Target, the E3 SUMO-protein ligase NSE2 from Strongyloidea (possibly a single domain of it): MEAPSEEAANDAADGEDMTVVEVVKSHKDPLGGGLIKDPVKSKYCGHVYDRTTLQQYIDDNRARRNACYQCPYSLCRSKKNMDMRDMVDCPEFLLS

Starting nanobody, numbered sequentially along the chain rather than by an antibody scheme: EVQLVESGGGLVQAGGSLRLSCVASGITLRDHPIAWYRQPPGNERDWVATIIGHFKRYADSVKGRFTVSRDNAKNTLYLQMNSLEPEDTATYYCWDFYNDIWGQGTLVTVSS

The predicted pose of the binder on its target:
């Protein structure tokens, strides 16, 4: 079984793959507060956040009446403002 | 070339103030999740503050004393530190989440 040495590296912008690329196992919370302790995953973009920090982010933006509080991850295609109803528990994030 | 360079650290007496700067080159910090971390002597890096657009978060130990801000025209992140305590002694780093890059750090020493 010989494999040529070309890479089939395809990290292109299939939105589902953005969450898989995060398998680098970075547990840092993009919204602050250190590491993600209670992971939730967006049904739309697949990115993972800490539940408490995400709730604060959403609540603060709503209180300020800001028009835009989308996913904070770079290159995320979702333009939908963050909403806790779009999140699912992701305890497996901590097992990696 | 992408770099973050911190400055503004030094020796200050307890109760004093300092303002740290983090200048970015090769990237634009506008609306990035950007954070300050600090590493006390002999310890790991601890989160201090984060800014994303107008959303700001602070570690409990610095809340009310530290303020993070960003000047997009200068591509610079600031950390205003007031009412400094000896426990704030650390090397302070800025961190850009999007690029996963750190600056070299700036040492803050708070004497009693």
């Amino acid at each position: 079984m010989e494999a040529p040495s070309e890479e089939a590296a395809n990290d292109a912008a299939d939105g589902e793959d953005m969450t898989v690329v995060e398998v680098v196992k970075s547990h840092k919370d993009p919204l602050g507060g250190g590491l993600i302790k209670d992971p939730v995953k967006s049904k739309y973009c697949g990115h993972v956040y800490d539940r408490t920090t995400l709730q604060q982010y959403i609540d603060d933006n709503r209180a300020r009446r800001n028009a835009c509080y989308q996913c904070p991850y770079s290159l995320c295609r979702s333009k939908k403002n963050m909403d806790m109803r779009d999140m699912v528990d992701c305890p497996e994030f901590l097992l990696s | 070339e992408v770099q973050l360079v911190e400055s503004g650290g030094g020796l200050v007496q307890a109760g004093g103030s300092l303002r740290l700067s983090c200048v970015a080159s090769g990237i634009t910090l506008r609306d990035h999740p950007i954070a300050w971390y600090r590493q006390p002597p002999g310890n790991e890096r601890d989160w201090v503050a984060t800014i994303i657009g107008h959303f700001k978060r602070y570690a409990d130990s610095v809340k009310g004393r530290f303020t993070v801000s960003r000047d997009n025209a200068k591509n610079t992140l600031y950390l205003q530190m007031n009412s400094l305590e000896p426990e704030d002694t650390a090397t302070y780093y800025c961190w850009d989440f999007y690029n996963d890059i750190w600056g070299q750090g700036t040492l803050v020493t708070v004497s009693s």

The site combined a target loop from K28 to G34, a helical face bearing T53, Q56, Y57 and D60, and a second loop containing P72, Y73 and S74. Every structure and binding outcome here is a computed prediction, not an experimental measurement.

In the starting model, the binder's framework W47 lay across target G32 to G34. In CDR2, T50 and I52 met target L31, F55 rested on the helix, and R57 reached both the helix and the G32 backbone. In CDR3, W95 lay against target K28, F97 against P30 and Y73, and Y98 along the second loop. Each mutant was built on, and compared with, the working design, meaning the best one up to that point.

The first mutant combined H54W in CDR2 with Y98F in CDR3, and the calculation disfavored it. H54 had only grazed target R64 and N66, while Y98 had hydrogen-bonded to the target P72 backbone. The mutant could not be placed reliably. Either the added bulk at 54 or the missing hydroxyl at 98 might have been responsible.

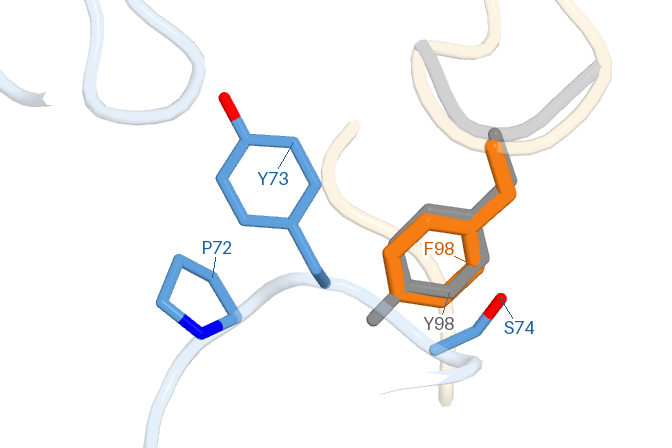
Y98F beside target P72, Y73 and S74, with the old side chain gray, the new one orange and target residues blue. Throughout, dashed lines are the polar contacts of just the one model drawn; a bond that most other predictions lack is treated as absent in the text.

R57Q, in CDR2, made no real difference to the calculation and was not kept. Glutamine preserved the hydrogen bond to target Q56 but gave up arginine's bond to the G32 backbone and its contact with T53, while binder H54 settled against target R64. The long, positively charged side chain appeared dispensable.

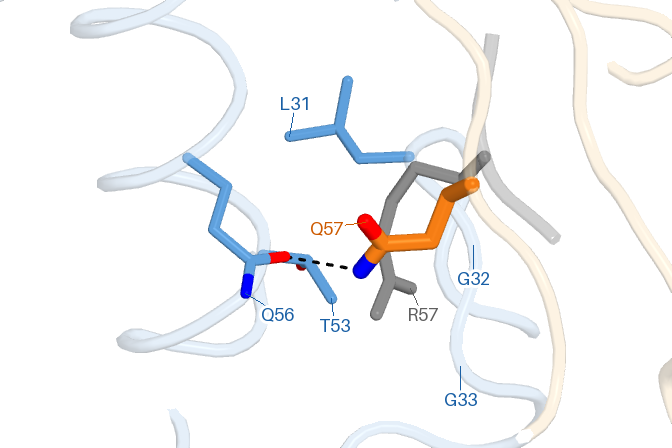
R57Q with target L31, G32, G33, T53 and Q56.

Y98N was favored by the calculation and became the working design. Like tyrosine, asparagine hydrogen-bonded to the target P72 backbone and touched Y73 and S74. It added a bond to the S74 backbone, and binder P33 came into contact with target P72. A small amide suits exposed backbone, though simply removing the ring may have let the loops sit closer.

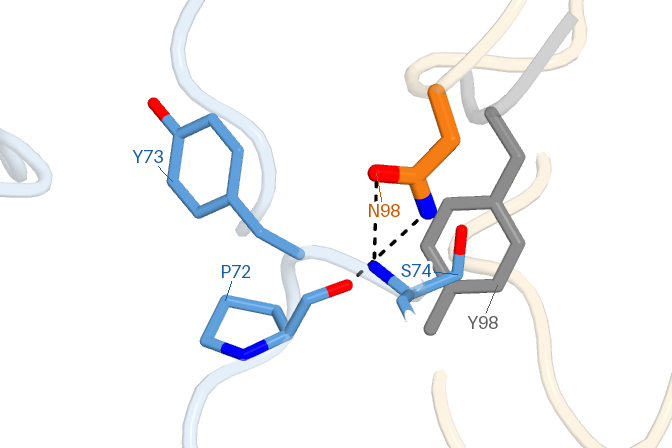
Y98N with target P72, Y73 and S74.

With N99L, in CDR3, the calculation had no preference, so N99 stayed. Neither side chain held a steady contact with the target, leaving leucine no obvious surface to bury. Binder N98 gained a hydrogen bond to target S74, and binder W47 lost touch with target G34.

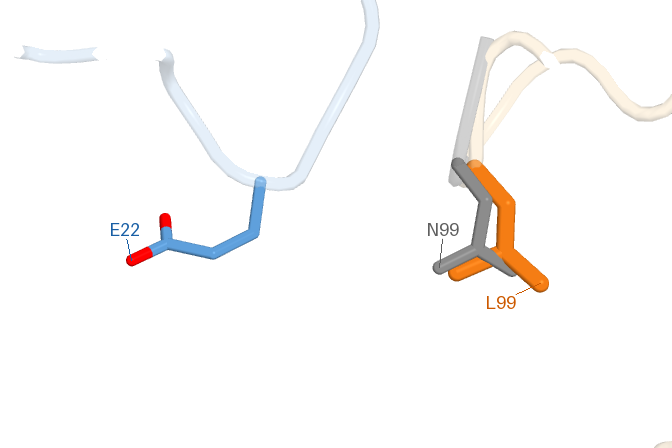
N99L with target E22.

The calculation favored I52L, in CDR2, and it joined Y98N in the working design. Isoleucine had leaned on target L31, whereas leucine reached Y57 and P72, bridging the helix and the second loop. Binder W47 lost its contact with target G34. Since the two side chains are isomers, the gain probably came from shape, with leucine branching farther from the backbone.

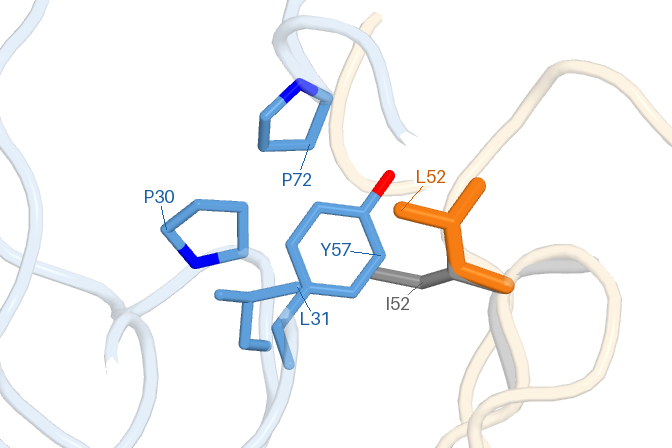
I52L with target P30, L31, Y57 and P72.

F55I together with F97Y was strongly disfavored. F55 had covered target L31, Q56, Y57 and D60, and F97 had covered D29, P30 and Y73. No dependable arrangement of the complex emerged. One substitution removed a broad ring and the other added a polar hydroxyl to one, and their effects could not be separated.

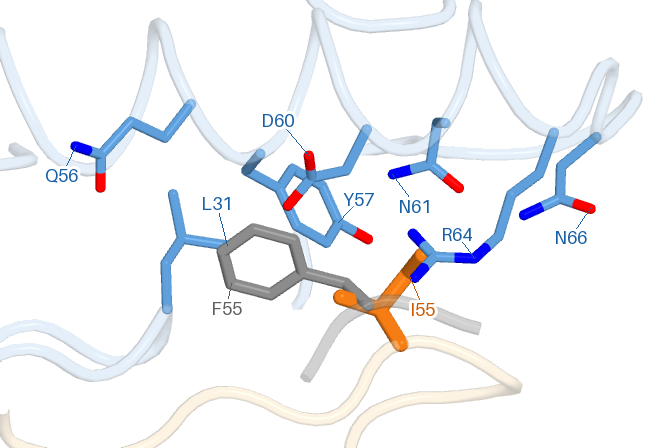
F55I with target L31, Q56, Y57, D60, N61, R64 and N66.

H32N, in CDR1, left the calculation essentially unmoved and was set aside. Histidine and asparagine each just brushed target S74, consistent with a position on the rim of the interface.

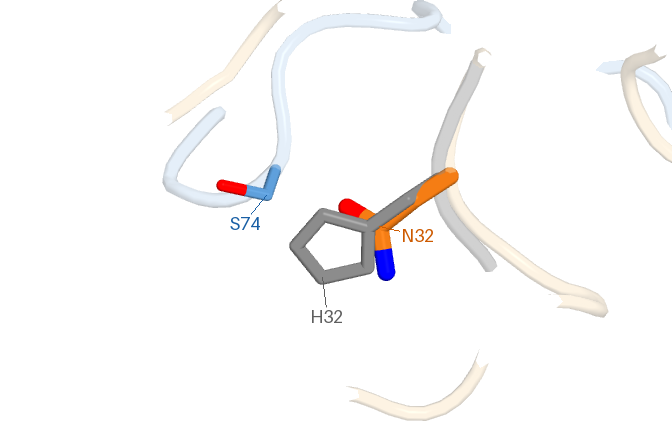
H32N with target S74.

F97L was disfavored by a wide margin. Leucine still touched target P30 and Y73 but no longer reached D29. Binder P33 also lost target P30, and a new contact between binder Y37 and target K28 did not compensate. Hydrophobicity alone was apparently not enough: a flat aromatic face fits against proline and tyrosine rings in a way that leucine cannot reproduce.

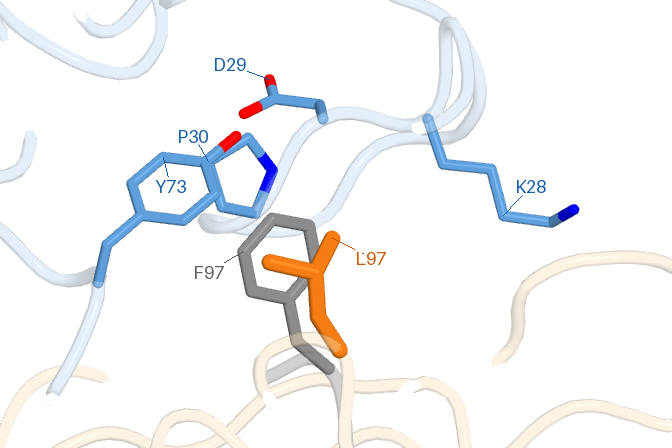
F97L with target K28, D29, P30 and Y73.

The CDR1 pair L29I and P33L was heavily disfavored by the calculation. L29 had made no lasting target contact, whereas P33 had sat against target P30 and P72. The mutant's position on the target was uncertain. Its contacts made the lost proline the likelier cause, although a change at 29 could also have altered the loop's shape.

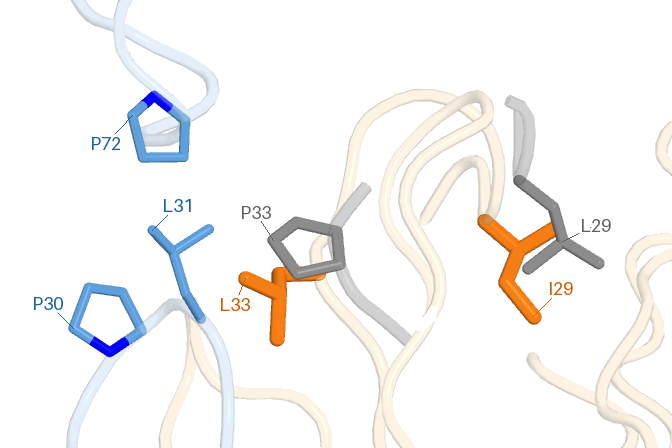
P33L and L29I with target P30, L31 and P72.

The calculation strongly disfavored L52I combined with N98S. Isoleucine touched target L31 and Y57 but missed P72, and serine bonded to the S74 backbone without keeping asparagine's bond to P72. Binder P33 lost target P30 and F55 lost L31, while Y37 gained K28. Both substitutions withdrew from P72, which may explain the loss, but one also undid an earlier gain, so serine's share was unclear.

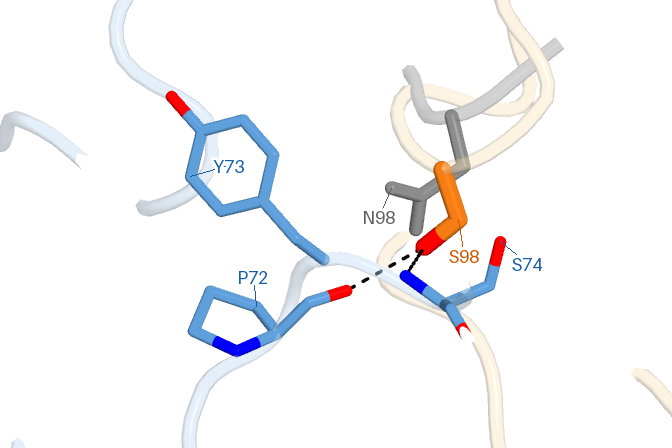
N98S with target P72, Y73 and S74.

A mutant carrying L52P and F97L was also sharply disfavored. It removed the leucine spanning target Y57 and P72 along with the ring over P30 and Y73, and gave no trustworthy model of the complex. F97L had been very costly alone, so this said little about proline at 52.

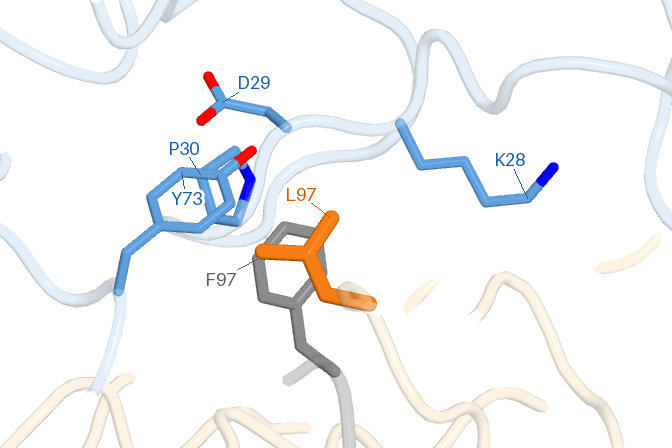
F97L with target K28, D29, P30 and Y73.

K56I, in CDR2, was neither favored nor disfavored, and lysine was retained. Neither residue engaged the target steadily, so the charge here seemed to matter little. Binder W47 regained target G34, while binder R57 lost its hydrogen bond to the G32 backbone.

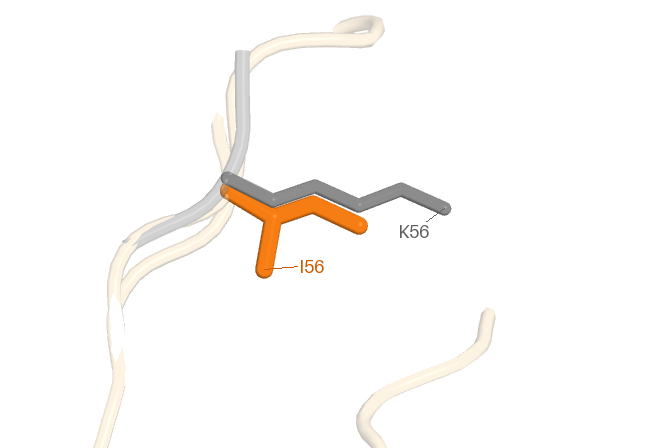
K56I, with no target residue close enough to be drawn.

On its own, F55V was strongly disfavored by the calculation. Phenylalanine had stretched from target L31 across Q56, Y57 and D60, and with valine the nanobody could not be positioned with confidence. A short, branched side chain probably could not cover this helical face, which would also fit the earlier mutant containing F55I.

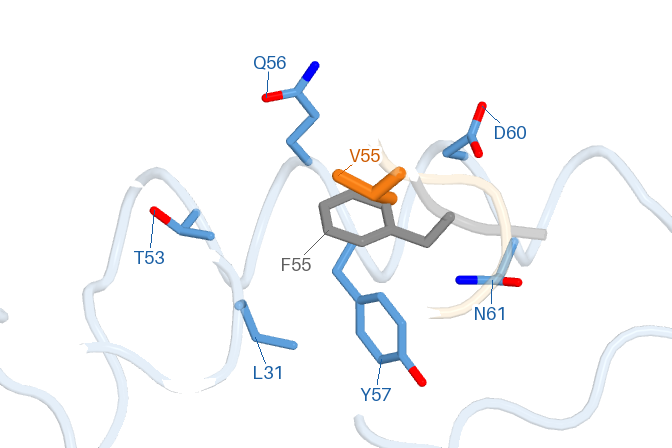
F55V with target L31, T53, Q56, Y57, D60 and N61.

The calculation treated N98G as about equal to the working design, which kept N98. Glycine lost the hydrogen bonds to the target P72 and S74 backbone and only skimmed S74, and binder P33 lost P72. However, binder H32 now bonded to target S74, and R57 to the L31 backbone. These may have compensated. Asparagine's bonds were evidently not essential, suggesting that part of its advantage over tyrosine lay in being smaller.

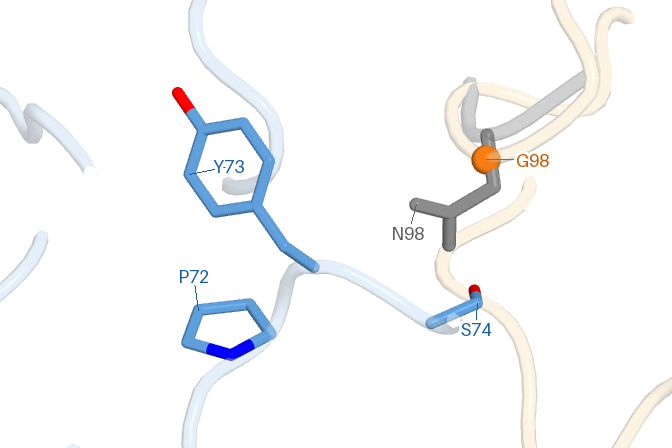
N98G with target P72, Y73 and S74.

F97V was very much disfavored. Valine reached only target P30, giving up D29 and Y73. The losses extended to other binder residues: P33 left target P30, R57 left T53, and N98 lost its bond to the P72 backbone, though it gained one to S74. As with leucine, removing the ring seemed to unsettle the surrounding interface.

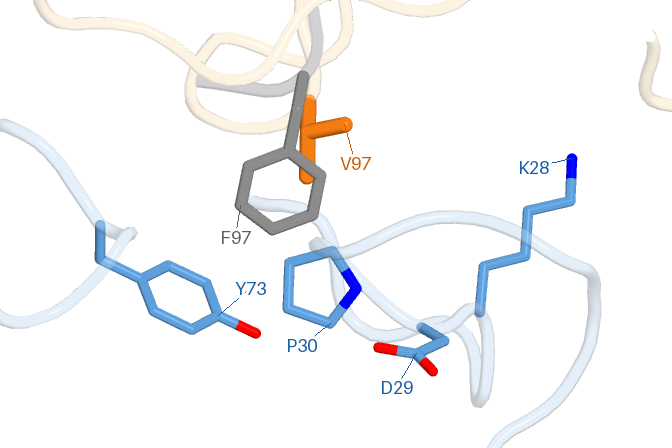
F97V with target K28, D29, P30 and Y73.

The calculation heavily disfavored P33K. The compact proline had nestled against target P30 and P72, and the lysine mutant had no reliable placement. A long, charged side chain is a poor match for two nonpolar rings. Taken with the mutant containing P33L, this suggested a need for proline's small size, its backbone rigidity, or both.

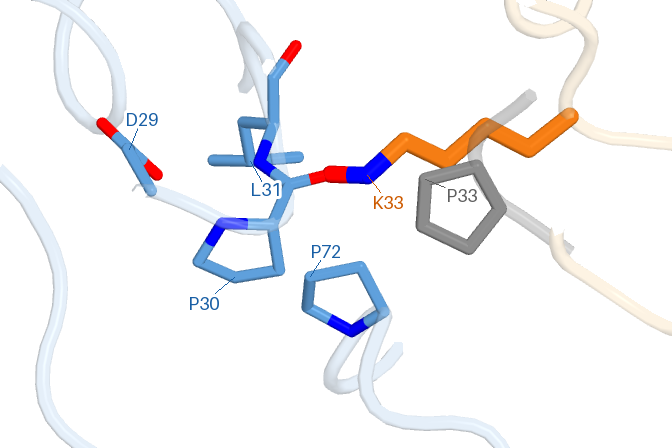
P33K with target D29, P30, L31 and P72.

L52Y paired with F97Y was disfavored. Y52 kept leucine's contacts with target Y57 and P72, but Y97 held only P30, losing D29 and Y73. Binder P33 lost target P30, while Y37 gained K28 and W47 gained G34. The contacts pointed to a poorer fit at 97, although crowding by the larger residue at 52 could not be excluded.

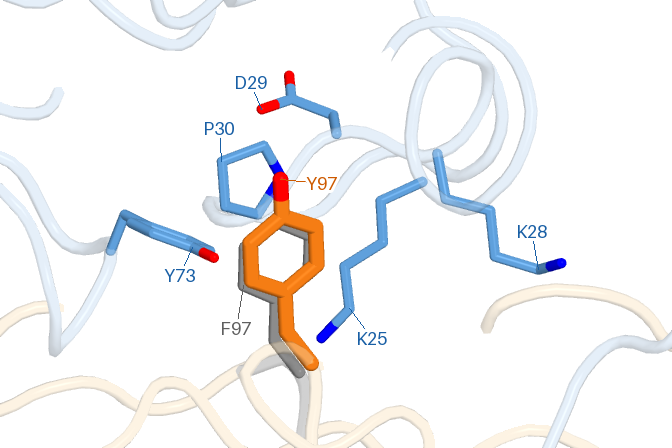
F97Y with target K25, K28, D29, P30 and Y73.

R30E in CDR1 with R57I in CDR2 was favored by the calculation, and both were carried forward. Position 30 had no steady target contact before or after. Isoleucine gave up arginine's hydrogen bonds to target G32 and Q56 and only lightly touched L31, G32, T53 and Q56, while binder W47 regained G34. These contacts did not explain the gain. The pair made the binder less positive and may have spared the cost of stripping water from R57, but neither substitution could be credited alone.

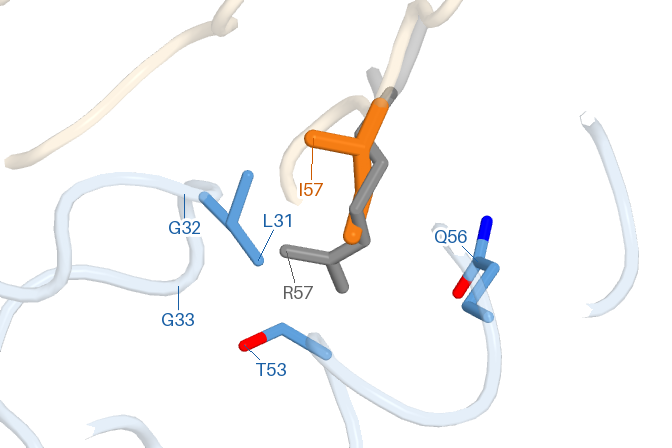
R57I with target L31, G32, G33, T53 and Q56.

That mutant was the best overall, differing from the start by R30E, I52L, R57I and Y98N. The calculation favored it by a large margin over the starting nanobody, and its interface was predicted with confidence.

Final design: EVQLVESGGGLVQAGGSLRLSCVASGITLEDHPIAWYRQPPGNERDWVATILGHFKIYADSVKGRFTVSRDNAKNTLYLQMNSLEPEDTATYYCWDFNNDIWGQGTLVTVSS

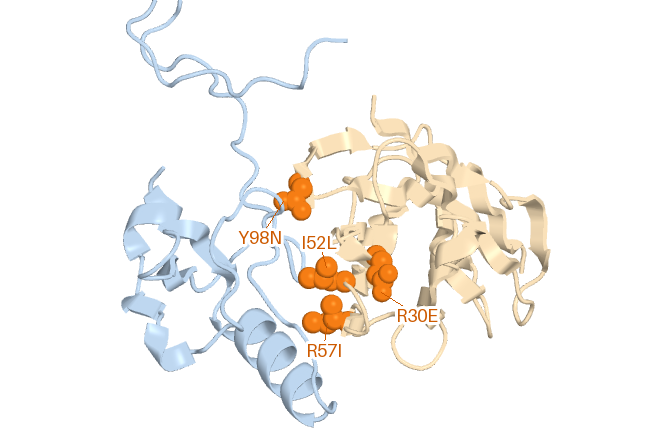
The whole final complex, with the target pale blue, the binder pale orange and side chains that differ from the start shown as orange spheres.

For this target, the predictions favor a closely fitted, mostly nonpolar core. They favor phenylalanine at binder 55 to cover target L31 and the helix at Q56, Y57 and D60, and phenylalanine at 97 over D29, P30 and Y73. Proline at 33 fits against target P30 and P72, and leucine at 52 bridges Y57 and P72. At 98 they favor a small residue, with asparagine bonding to the second loop's backbone and glycine doing about as well.

Around that core, the final model placed binder W47 and T50 on the target's L31 to G34 stretch, and Y37, W95 and W102 against K28, but none of these was varied. Binder H54 hydrogen-bonded to target R64 and was never changed alone. Positions 32, 56 and 99 each tolerated the one substitution tried, and E30 with I57 was favored as a pair.

The predictions argue most firmly against small aliphatic residues at 55 or 97 and against lysine at 33. They also lean against tyrosine at 98, isoleucine at 52 and, from combined mutants only, leucine at 33 and tyrosine at 97. Overall, they favor preserving the fit of the core rings over adding hydrogen bonds around the edge.